The target was a thioredoxin domain-containing protein from Rikenellaceae, possibly a single domain of the full protein.

Target sequence: MAILAIPLHAQRLVIGERVPDLNITQWLNGAPVSDGKAVMVEFYHSSNPKGAERLAQLDELAKSYGDRLAVIVVTREKDDAVISSLLGGNPSYRVGYDGDGSVFSAFSARYVPYSVIYDKRGRILWVGNPSSLSAADVADIIH

Its binding site consisted mostly of loops, including the stretches from H45 to K50 and from A109 to P113, together with F104 in a helix. The binder was a 64-residue minibinder.

Starting design: LLFFFFFSPNGRFPDTFEEARELVERLRREGHKVEAELVKKADGERYAILNIDGEDFVLFLPPP

The two are predicted to dock like this:
Amino acid sequence: MAILAIPLHAQRLVIGERVPDLNITQWLNGAPVSDGKAVMVEFYHSSNPKGAERLAQLDELAKSYGDRLAVIVVTREKDDAVISSLLGGNPSYRVGYDGDGSVFSAFSARYVPYSVIYDKRGRILWVGNPSSLSAADVADIIH
Amino acid sequence: LLFFFFFSPNGRFPDTFEEARELVERLRREGHKVEAELVKKADGERYAILNIDGEDFVLFLPPP
């Protein structure tokens, strides 16, 4: 006999609902300009073996869609090597520091790669593992 | 689907190394190729570095 377990969906963001507050006060390469734009928030950890490849993709998104999309990378890590990896190409995405992990927690970032895309009014358009999202997919999401 | 790798019997993410091992064992029984490294850093941060069918993840384990 199978025991029916209730999923813990309260730990996940729901498309169409209001995004949690992005409570970041320390921006490592300047605060994002997000007024009137959709926002893509991606969570980062240096232990991801494909992290550098992902950052390059995010930089390209920020360059290609900067008029419609603010791209934000969130880190909890303060090591100089990690900061250098995040900023080393003078990227067009903005890096926010979440030293106490509260933004990771509020956005339910239990793994990386993990992204949340929301519209200019703060409504969630997409959430999940962005590894399969193309630039065209992102453009379609933020229409 | 992007989320199928983290299902558990009760529909939640693993919170402990033991639960993370159980997830890895279940995924292997279901036929997935899984490589896993469980990490505890000096500052107490705990996570699993997973490769599941060629896709890489870092899974965070909350403080006990």

At the outset, the binder's third strand lay along the target's R110 to V112, joined to it by backbone hydrogen bonds from V58 and F60. Its second strand faced the target's H45 and S47, and its first helix met the target's Y111. Each step edited the incumbent, the best design up to that point, and was compared with it. All structures and outcomes described here were computed, not measured.

## Step 1: D56->P

Introduced into this binder, D56->P was predicted to be neutral for binding. In the third strand, the aspartate had touched the target's P49 and formed a salt bridge with K50. Proline lay against both but had no charge to offer. Either the salt bridge contributed little or the nonpolar contact compensated for it. The incumbent kept D56.

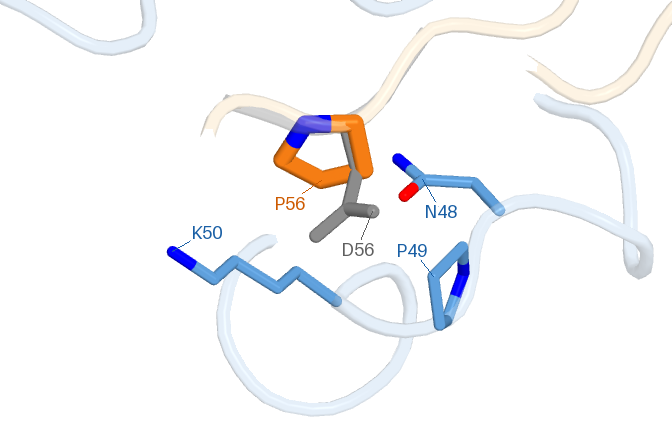
D56->P beside the target's N48, P49 and K50, with the old side chain in gray, the new one in orange and target residues in blue. Only one of the repeated predictions is pictured each time, with dashes for its possible hydrogen bonds; the description keeps to bonds found in a majority of the models.

## Step 2: F3->E

Predicted binding by the F3->E variant surpassed that of the incumbent. In the first helix, phenylalanine had rested against the target's Y111 and G128. Glutamate kept the Y111 contact and added a hydrogen bond to the target's N129, which a phenyl ring cannot make. The binder's F4 also gained contact with the target's A10 and R12, and F7 with Y111, suggesting a better-seated helix. The edit was carried forward.

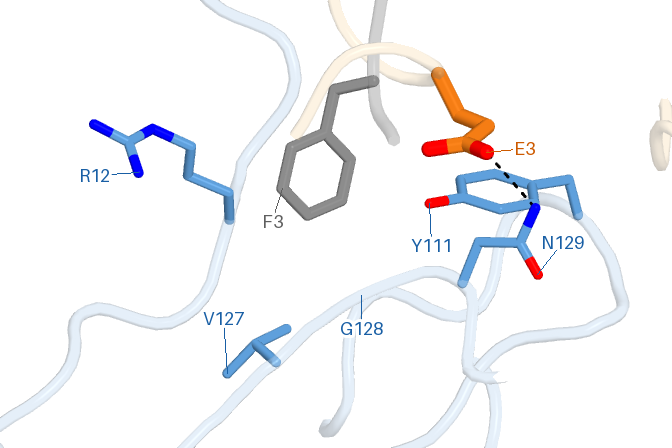
F3->E with the target's R12, Y111, V127, G128 and N129.

## Step 3: S8->E

With S8->E, the binder's modelled hold on the target was essentially unchanged. This loop serine had made no lasting contact, whereas glutamate formed a salt bridge with the target's R12. Meanwhile, the binder's F4 and F13 lost contact with the target's A10, which may have offset any gain. The edit was not retained.

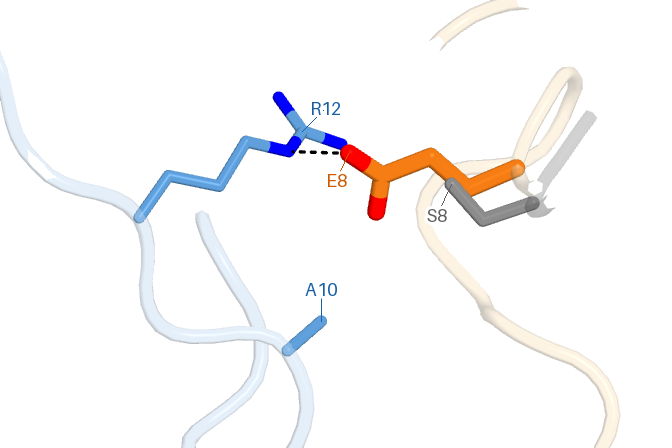
S8->E with the target's A10 and R12.

## Step 4: F6->L + R21->E

Together, F6->L + R21->E improved predicted binding. In the incumbent, neither position 6 in the first helix nor position 21 in the second had consistently touched the target, and neither did afterward. The contacts therefore offered no explanation, although an effect on the binder's own packing or charge was possible. Both edits entered the incumbent.

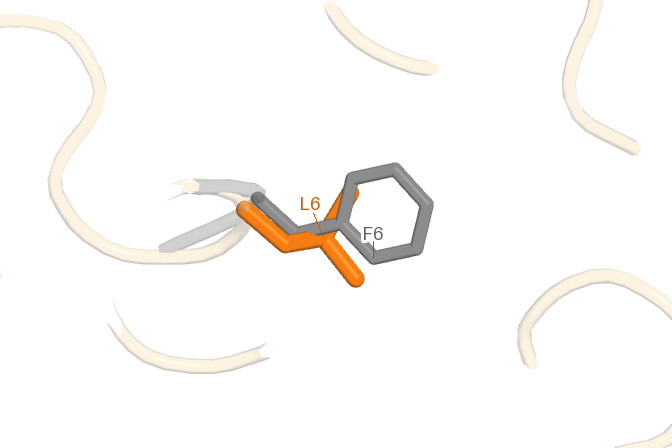
F6->L, with no target residue near enough to be drawn.

## Step 5: F5->M + L61->F

The F5->M + L61->F variant trailed the incumbent in predicted binding. Position 5, in the first helix, had no stable contact before or after, and loop position 61 only grazed the target's R110 with either side chain. The neighboring binder residue P62, however, lost its contact with R110. The bulkier ring may have disturbed this loop, but the edits were not tested separately. Both were discarded.

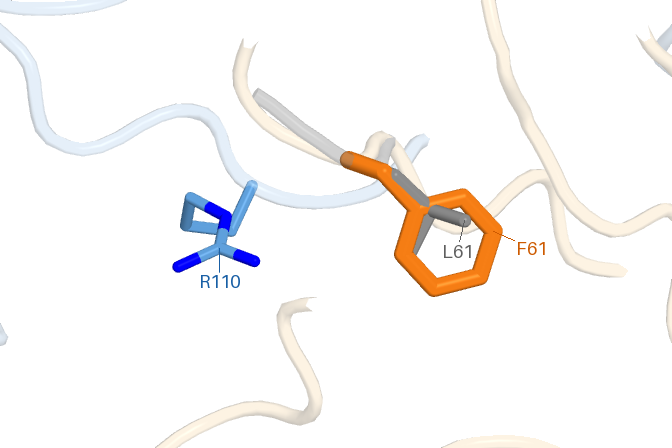
L61->F with the target's R110.

## Step 6: K41->L + E45->Y

With K41->L + E45->Y, the predicted hold on the target loosened sharply. Position 41, in the first strand, exchanged a marginal contact with the target's D79 for marginal ones with H45 and S47. In the second strand, the binder's E45 had hydrogen-bonded to the target's H45, but tyrosine made no lasting contact. The binder's Y47 also abandoned S47 and hydrogen-bonded to H45. Disruption of this polar network plausibly contributed, and the incumbent stood.

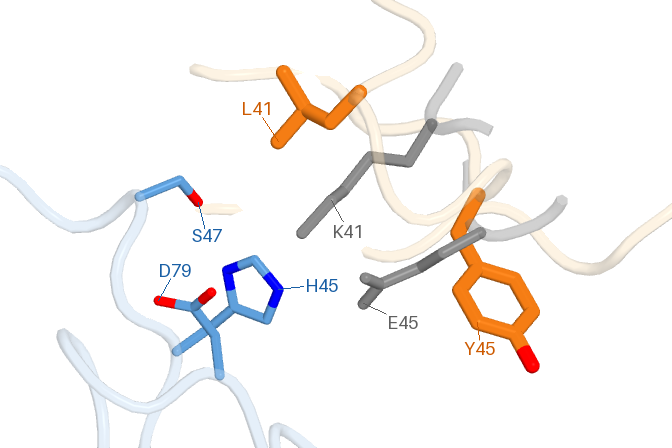
K41->L + E45->Y with the target's H45, S47 and D79.

## Step 7: L2->N + I49->V

The pair L2->N + I49->V was an improvement for computed binding. Position 2, near the binder's N-terminus, stayed clear of the target. In the second strand, isoleucine had pressed against the target's S47, which the shorter valine only brushed. Less nonpolar bulk may have suited this polar spot, but no new contact accounted for the gain, and neither edit could be credited alone. Both were carried forward.

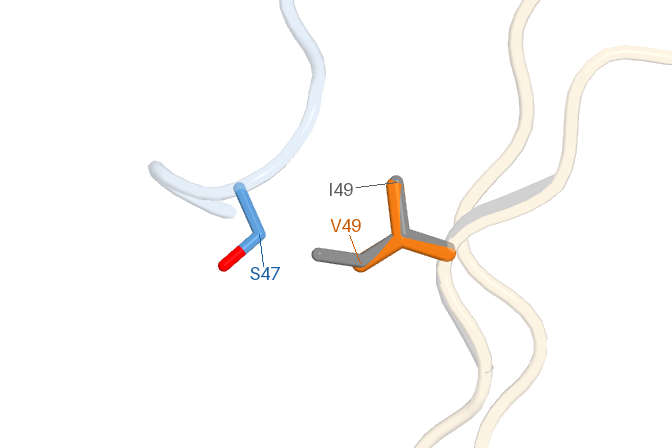
I49->V with the target's S47.

## Step 8: F57->M + L59->R

Predicted binding by the F57->M + L59->R variant fell far below that of the incumbent, and the binder could no longer be placed reliably on the target. Both third-strand residues had made only glancing contacts, F57 with the target's V112, P113 and N129, and L59 with R110 and Y111. They may have supported the strand that presented V58 and F60, and arginine could also have been repelled by R110. The pair was rejected.

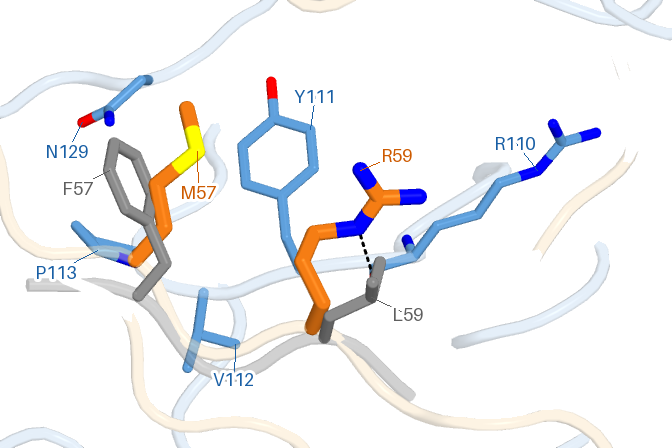
F57->M + L59->R with the target's R110, Y111, V112, P113 and N129.

## Step 9: E45->Q + F60->Y

With E45->Q + F60->Y, the modelled grip weakened greatly. Glutamine gave up the hydrogen bond to the target's H45 for one to the backbone of R76. The binder's F60 had nestled among the target's H45, F104, R110, Y111 and V112. Tyrosine preserved the backbone bonds to R110 but lost contact with Y111 and V112, perhaps because its hydroxyl fitted poorly. Either edit could have been responsible, and neither was kept.

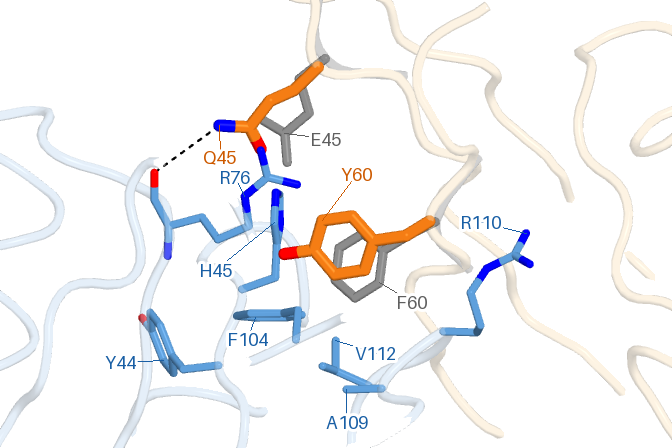
E45->Q + F60->Y with the target's Y44, H45, R76, F104, A109, R110 and V112.

## Step 10: R12->F + E55->Q

Introduced together, R12->F + E55->Q made little difference to predicted binding. The binder's loop residue R12 had skimmed the target's L8 and A10, while phenylalanine settled against L8 and H9. Position 55, in the third strand, remained in faint contact with the target's N129. Added nonpolar contact near the target's N-terminus thus brought no evident benefit, and the incumbent remained.

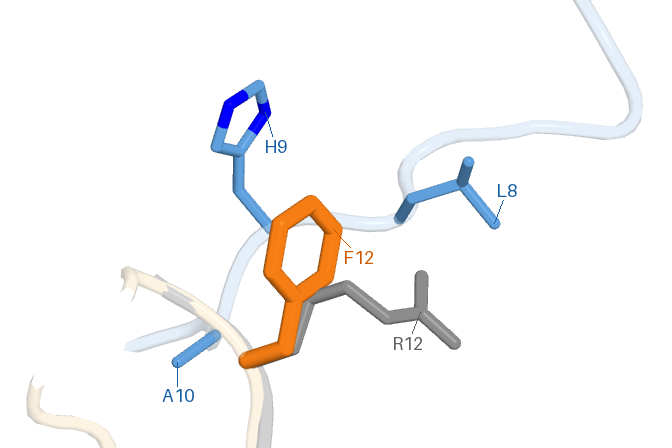
R12->F with the target's L8, H9 and A10.

## Step 11: L59->A + F60->W

The L59->A + F60->W variant lagged far behind the incumbent in predicted binding. Alanine, like leucine, only grazed the target's R110 and Y111. Tryptophan still reached the target's F104, Y111 and V112, but lost H45 and the backbone bonds to R110, and the binder's E3 parted from N129. New contacts elsewhere did not compensate. The larger ring, or lost support from leucine, may have displaced the strand. Both edits were dropped.

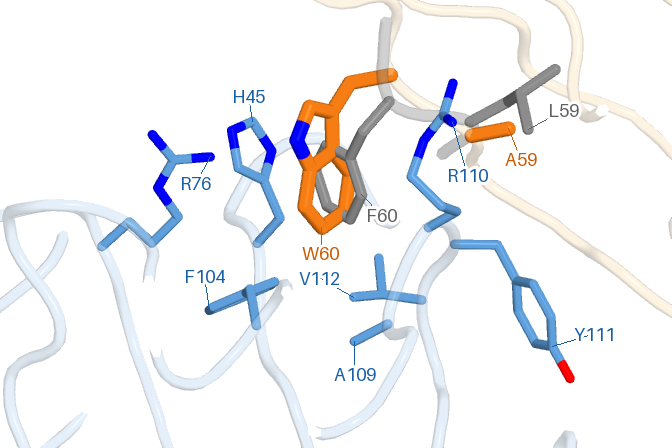
L59->A + F60->W with the target's H45, R76, F104, A109, R110, Y111 and V112.

## Step 12: E3->K + K41->R

With E3->K + K41->R, the computed hold on the target loosened. Lysine at position 3 still lay against the target's Y111 and N129 but lacked the hydrogen bond to N129. Position 41 stayed peripheral, now near the target's H45 and E77. The binder's E45 gained a salt bridge with the target's R76, yet the lost hydrogen bond may have mattered more. The incumbent was retained.

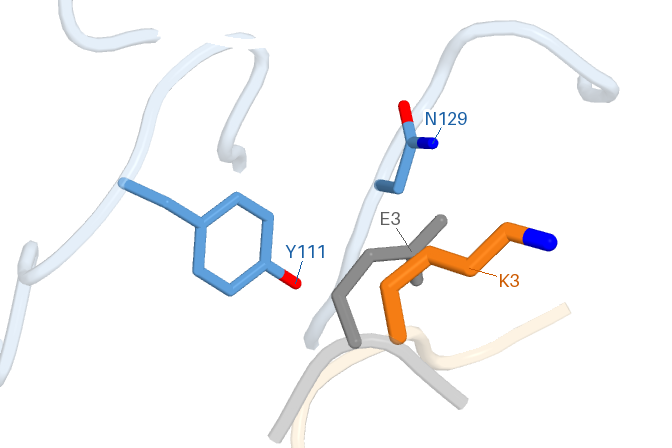
E3->K with the target's Y111 and N129.

## Step 13: E3->F

Restoring the original residue with E3->F was a setback for predicted binding. Phenylalanine touched the target's Y111 and N129, as glutamate had, but could not hydrogen-bond to N129. This single edit agreed with step 2 and suggested that the polar interaction gave glutamate its advantage. E3 stayed.

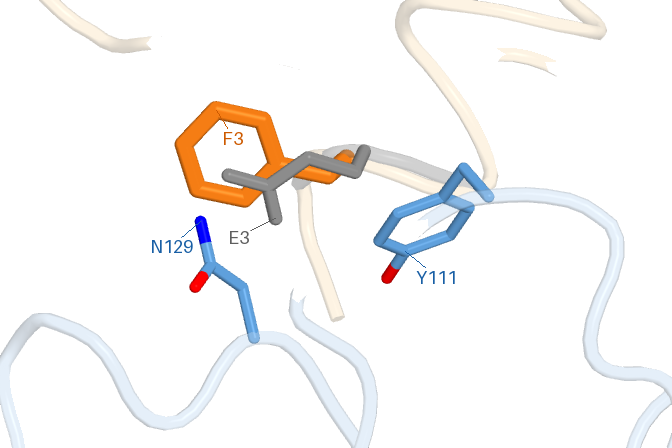
E3->F with the target's Y111 and N129.

## Step 14: Y47->L + F60->Y

Modelled binding by the Y47->L + F60->Y variant was much weaker than that of the incumbent. The binder's Y47 had lain against the target's H45 and S47 and hydrogen-bonded to S47. Leucine, with neither ring nor hydroxyl, scarcely reached them. Tyrosine at position 60 this time kept the contacts of phenylalanine. That pointed toward position 47, although F60->Y had also been part of the large loss in step 9. Neither edit was adopted.

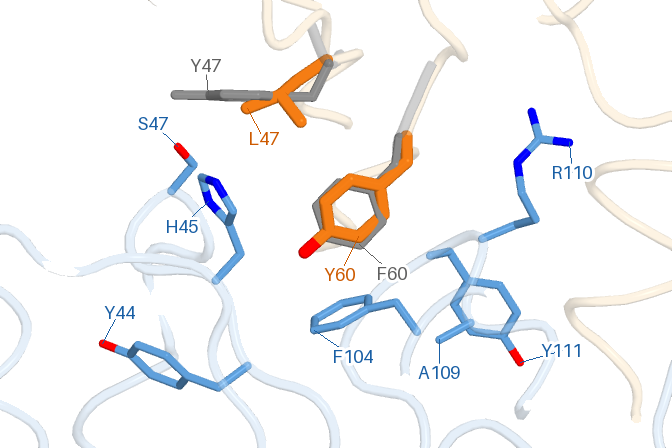
Y47->L + F60->Y with the target's Y44, H45, S47, F104, A109, R110 and Y111.

## Step 15: E3->N + E45->R

With E3->N + E45->R, the predicted grip slackened markedly. The shorter asparagine kept the target's Y111 but lost N129. Arginine at position 45 still hydrogen-bonded to the target's H45 and added a salt bridge with E77. However, the binder's G11 and Y47 lost their hydrogen bonds to the target's A10 and S47, respectively. The new charge pair apparently could not offset these scattered losses, and the incumbent stood.

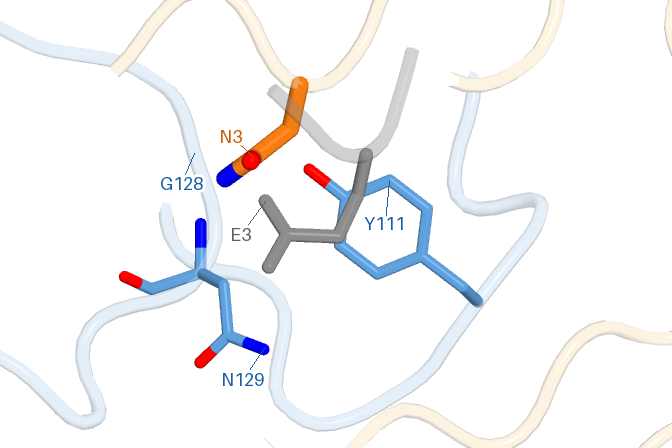
E3->N with the target's Y111, G128 and N129.

## Step 16: F4->L + E55->Y

The pair F4->L + E55->Y reduced predicted binding. In the first helix, phenylalanine had spanned the target's A10 and R12, whereas leucine reached only R12. Tyrosine at position 55 lost the faint contact with the target's N129. The binder's G11 and F13 also let go of A10, suggesting that the F4 ring had helped secure this stretch of the target. Both edits were discarded.

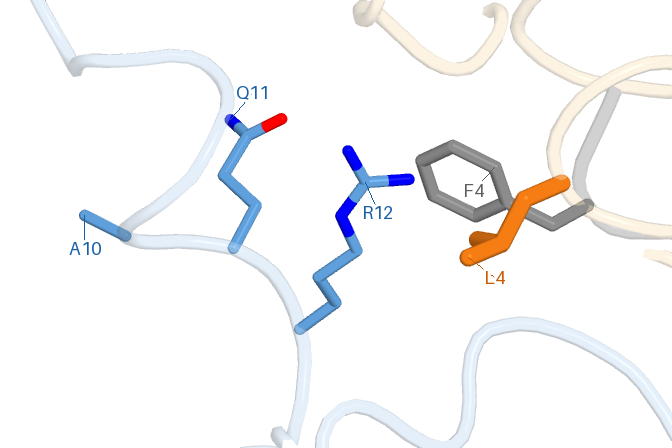
F4->L with the target's A10, Q11 and R12.

## Step 17: F7->L + G11->L

The F7->L + G11->L variant fell short of the incumbent in computed binding. The binder's F7, in the first helix, had rested on the target's Y111, and its loop residue G11 had formed a backbone hydrogen bond with the target's A10. Neither leucine made lasting contact. The binder's E3 also lost Y111 and N129, while F4 and F13 took up contact with Y111, implying a less favorable seating of the helix. The pair was not kept.

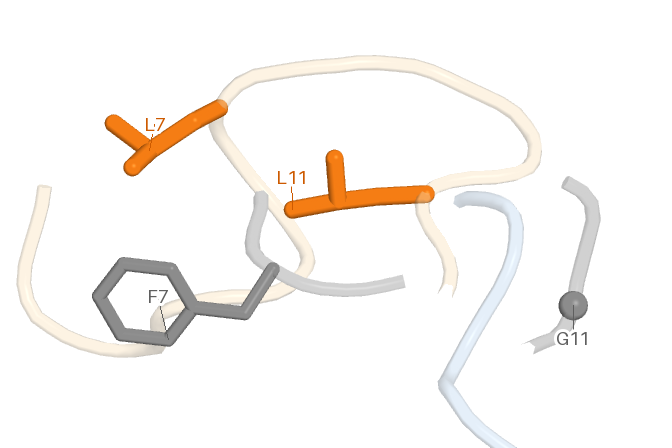
F7->L + G11->L, with the old binder laid onto the new pose and no target residue near enough to be drawn.

## Step 18: G11->A

With G11->A, the modelled hold on the target loosened. The pose shifted, and the backbone bond to the target's A10 gave way to a slight contact with L8. The binder's E3 lost its hydrogen bond to N129, and F4 left the target's A10 and R12. Since even a methyl group had this effect, the loop probably needed the small size or backbone freedom of glycine. G11 was retained.

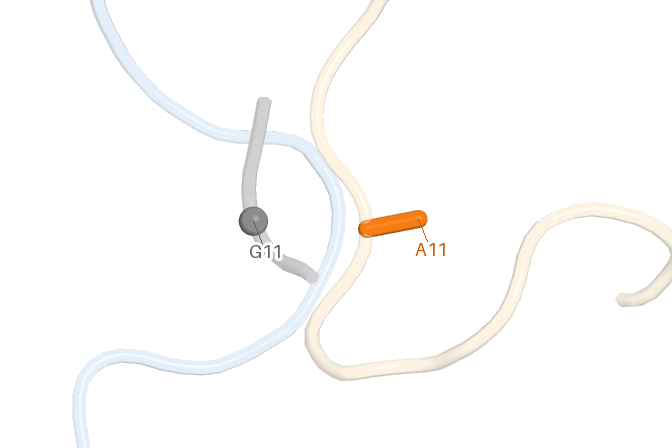
G11->A, with the old binder laid onto the new pose and no target residue near enough to be drawn.

## The final design

The best design was the incumbent established in step 7, carrying L2->N + F3->E + F6->L + R21->E + I49->V. Its interface was modelled with confidence, and its predicted binding far exceeded that of the starting design.

Final design: LNEFFLFSPNGRFPDTFEEAEELVERLRREGHKVEAELVKKADGERYAVLNIDGEDFVLFLPPP

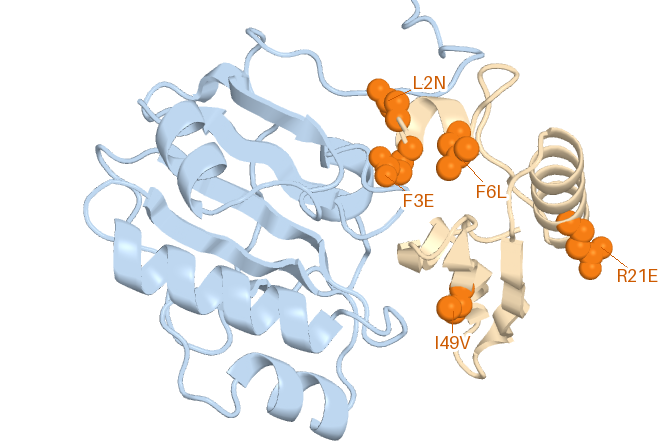
The final complex, with the target in pale blue, the binder in pale orange and side chains that differ from the start as orange spheres.

At the center of the interface, the predictions favored a binder strand paired with the target's R110 and V112 through V58 and F60, with phenylalanine at 60 reaching H45 and F104 and hydrophobic F57 and L59 alongside. On one flank, they favored E45 and Y47 hydrogen-bonding to the target's H45 and S47. Much of this evidence came from paired edits, which left individual contributions uncertain.

On the other flank, single edits showed a predicted preference for glutamate at binder position 3, bonded to the target's N129, and glycine at 11, bonded to A10. Paired edits suggested keeping aromatic rings at 4 and 7, against the target's A10, R12 and Y111. The binder's P14 and D15 also engaged R110 but were never varied.

The predictions disfavored any tested side chain at binder position 11 and any tested replacement for E3, as well as variants that enlarged F60 or replaced E45, Y47 or L59. New peripheral salt bridges and nonpolar contacts were no guarantee of improvement. The better designs preserved the central strand pairing and the hydrogen bonds on both sides of it.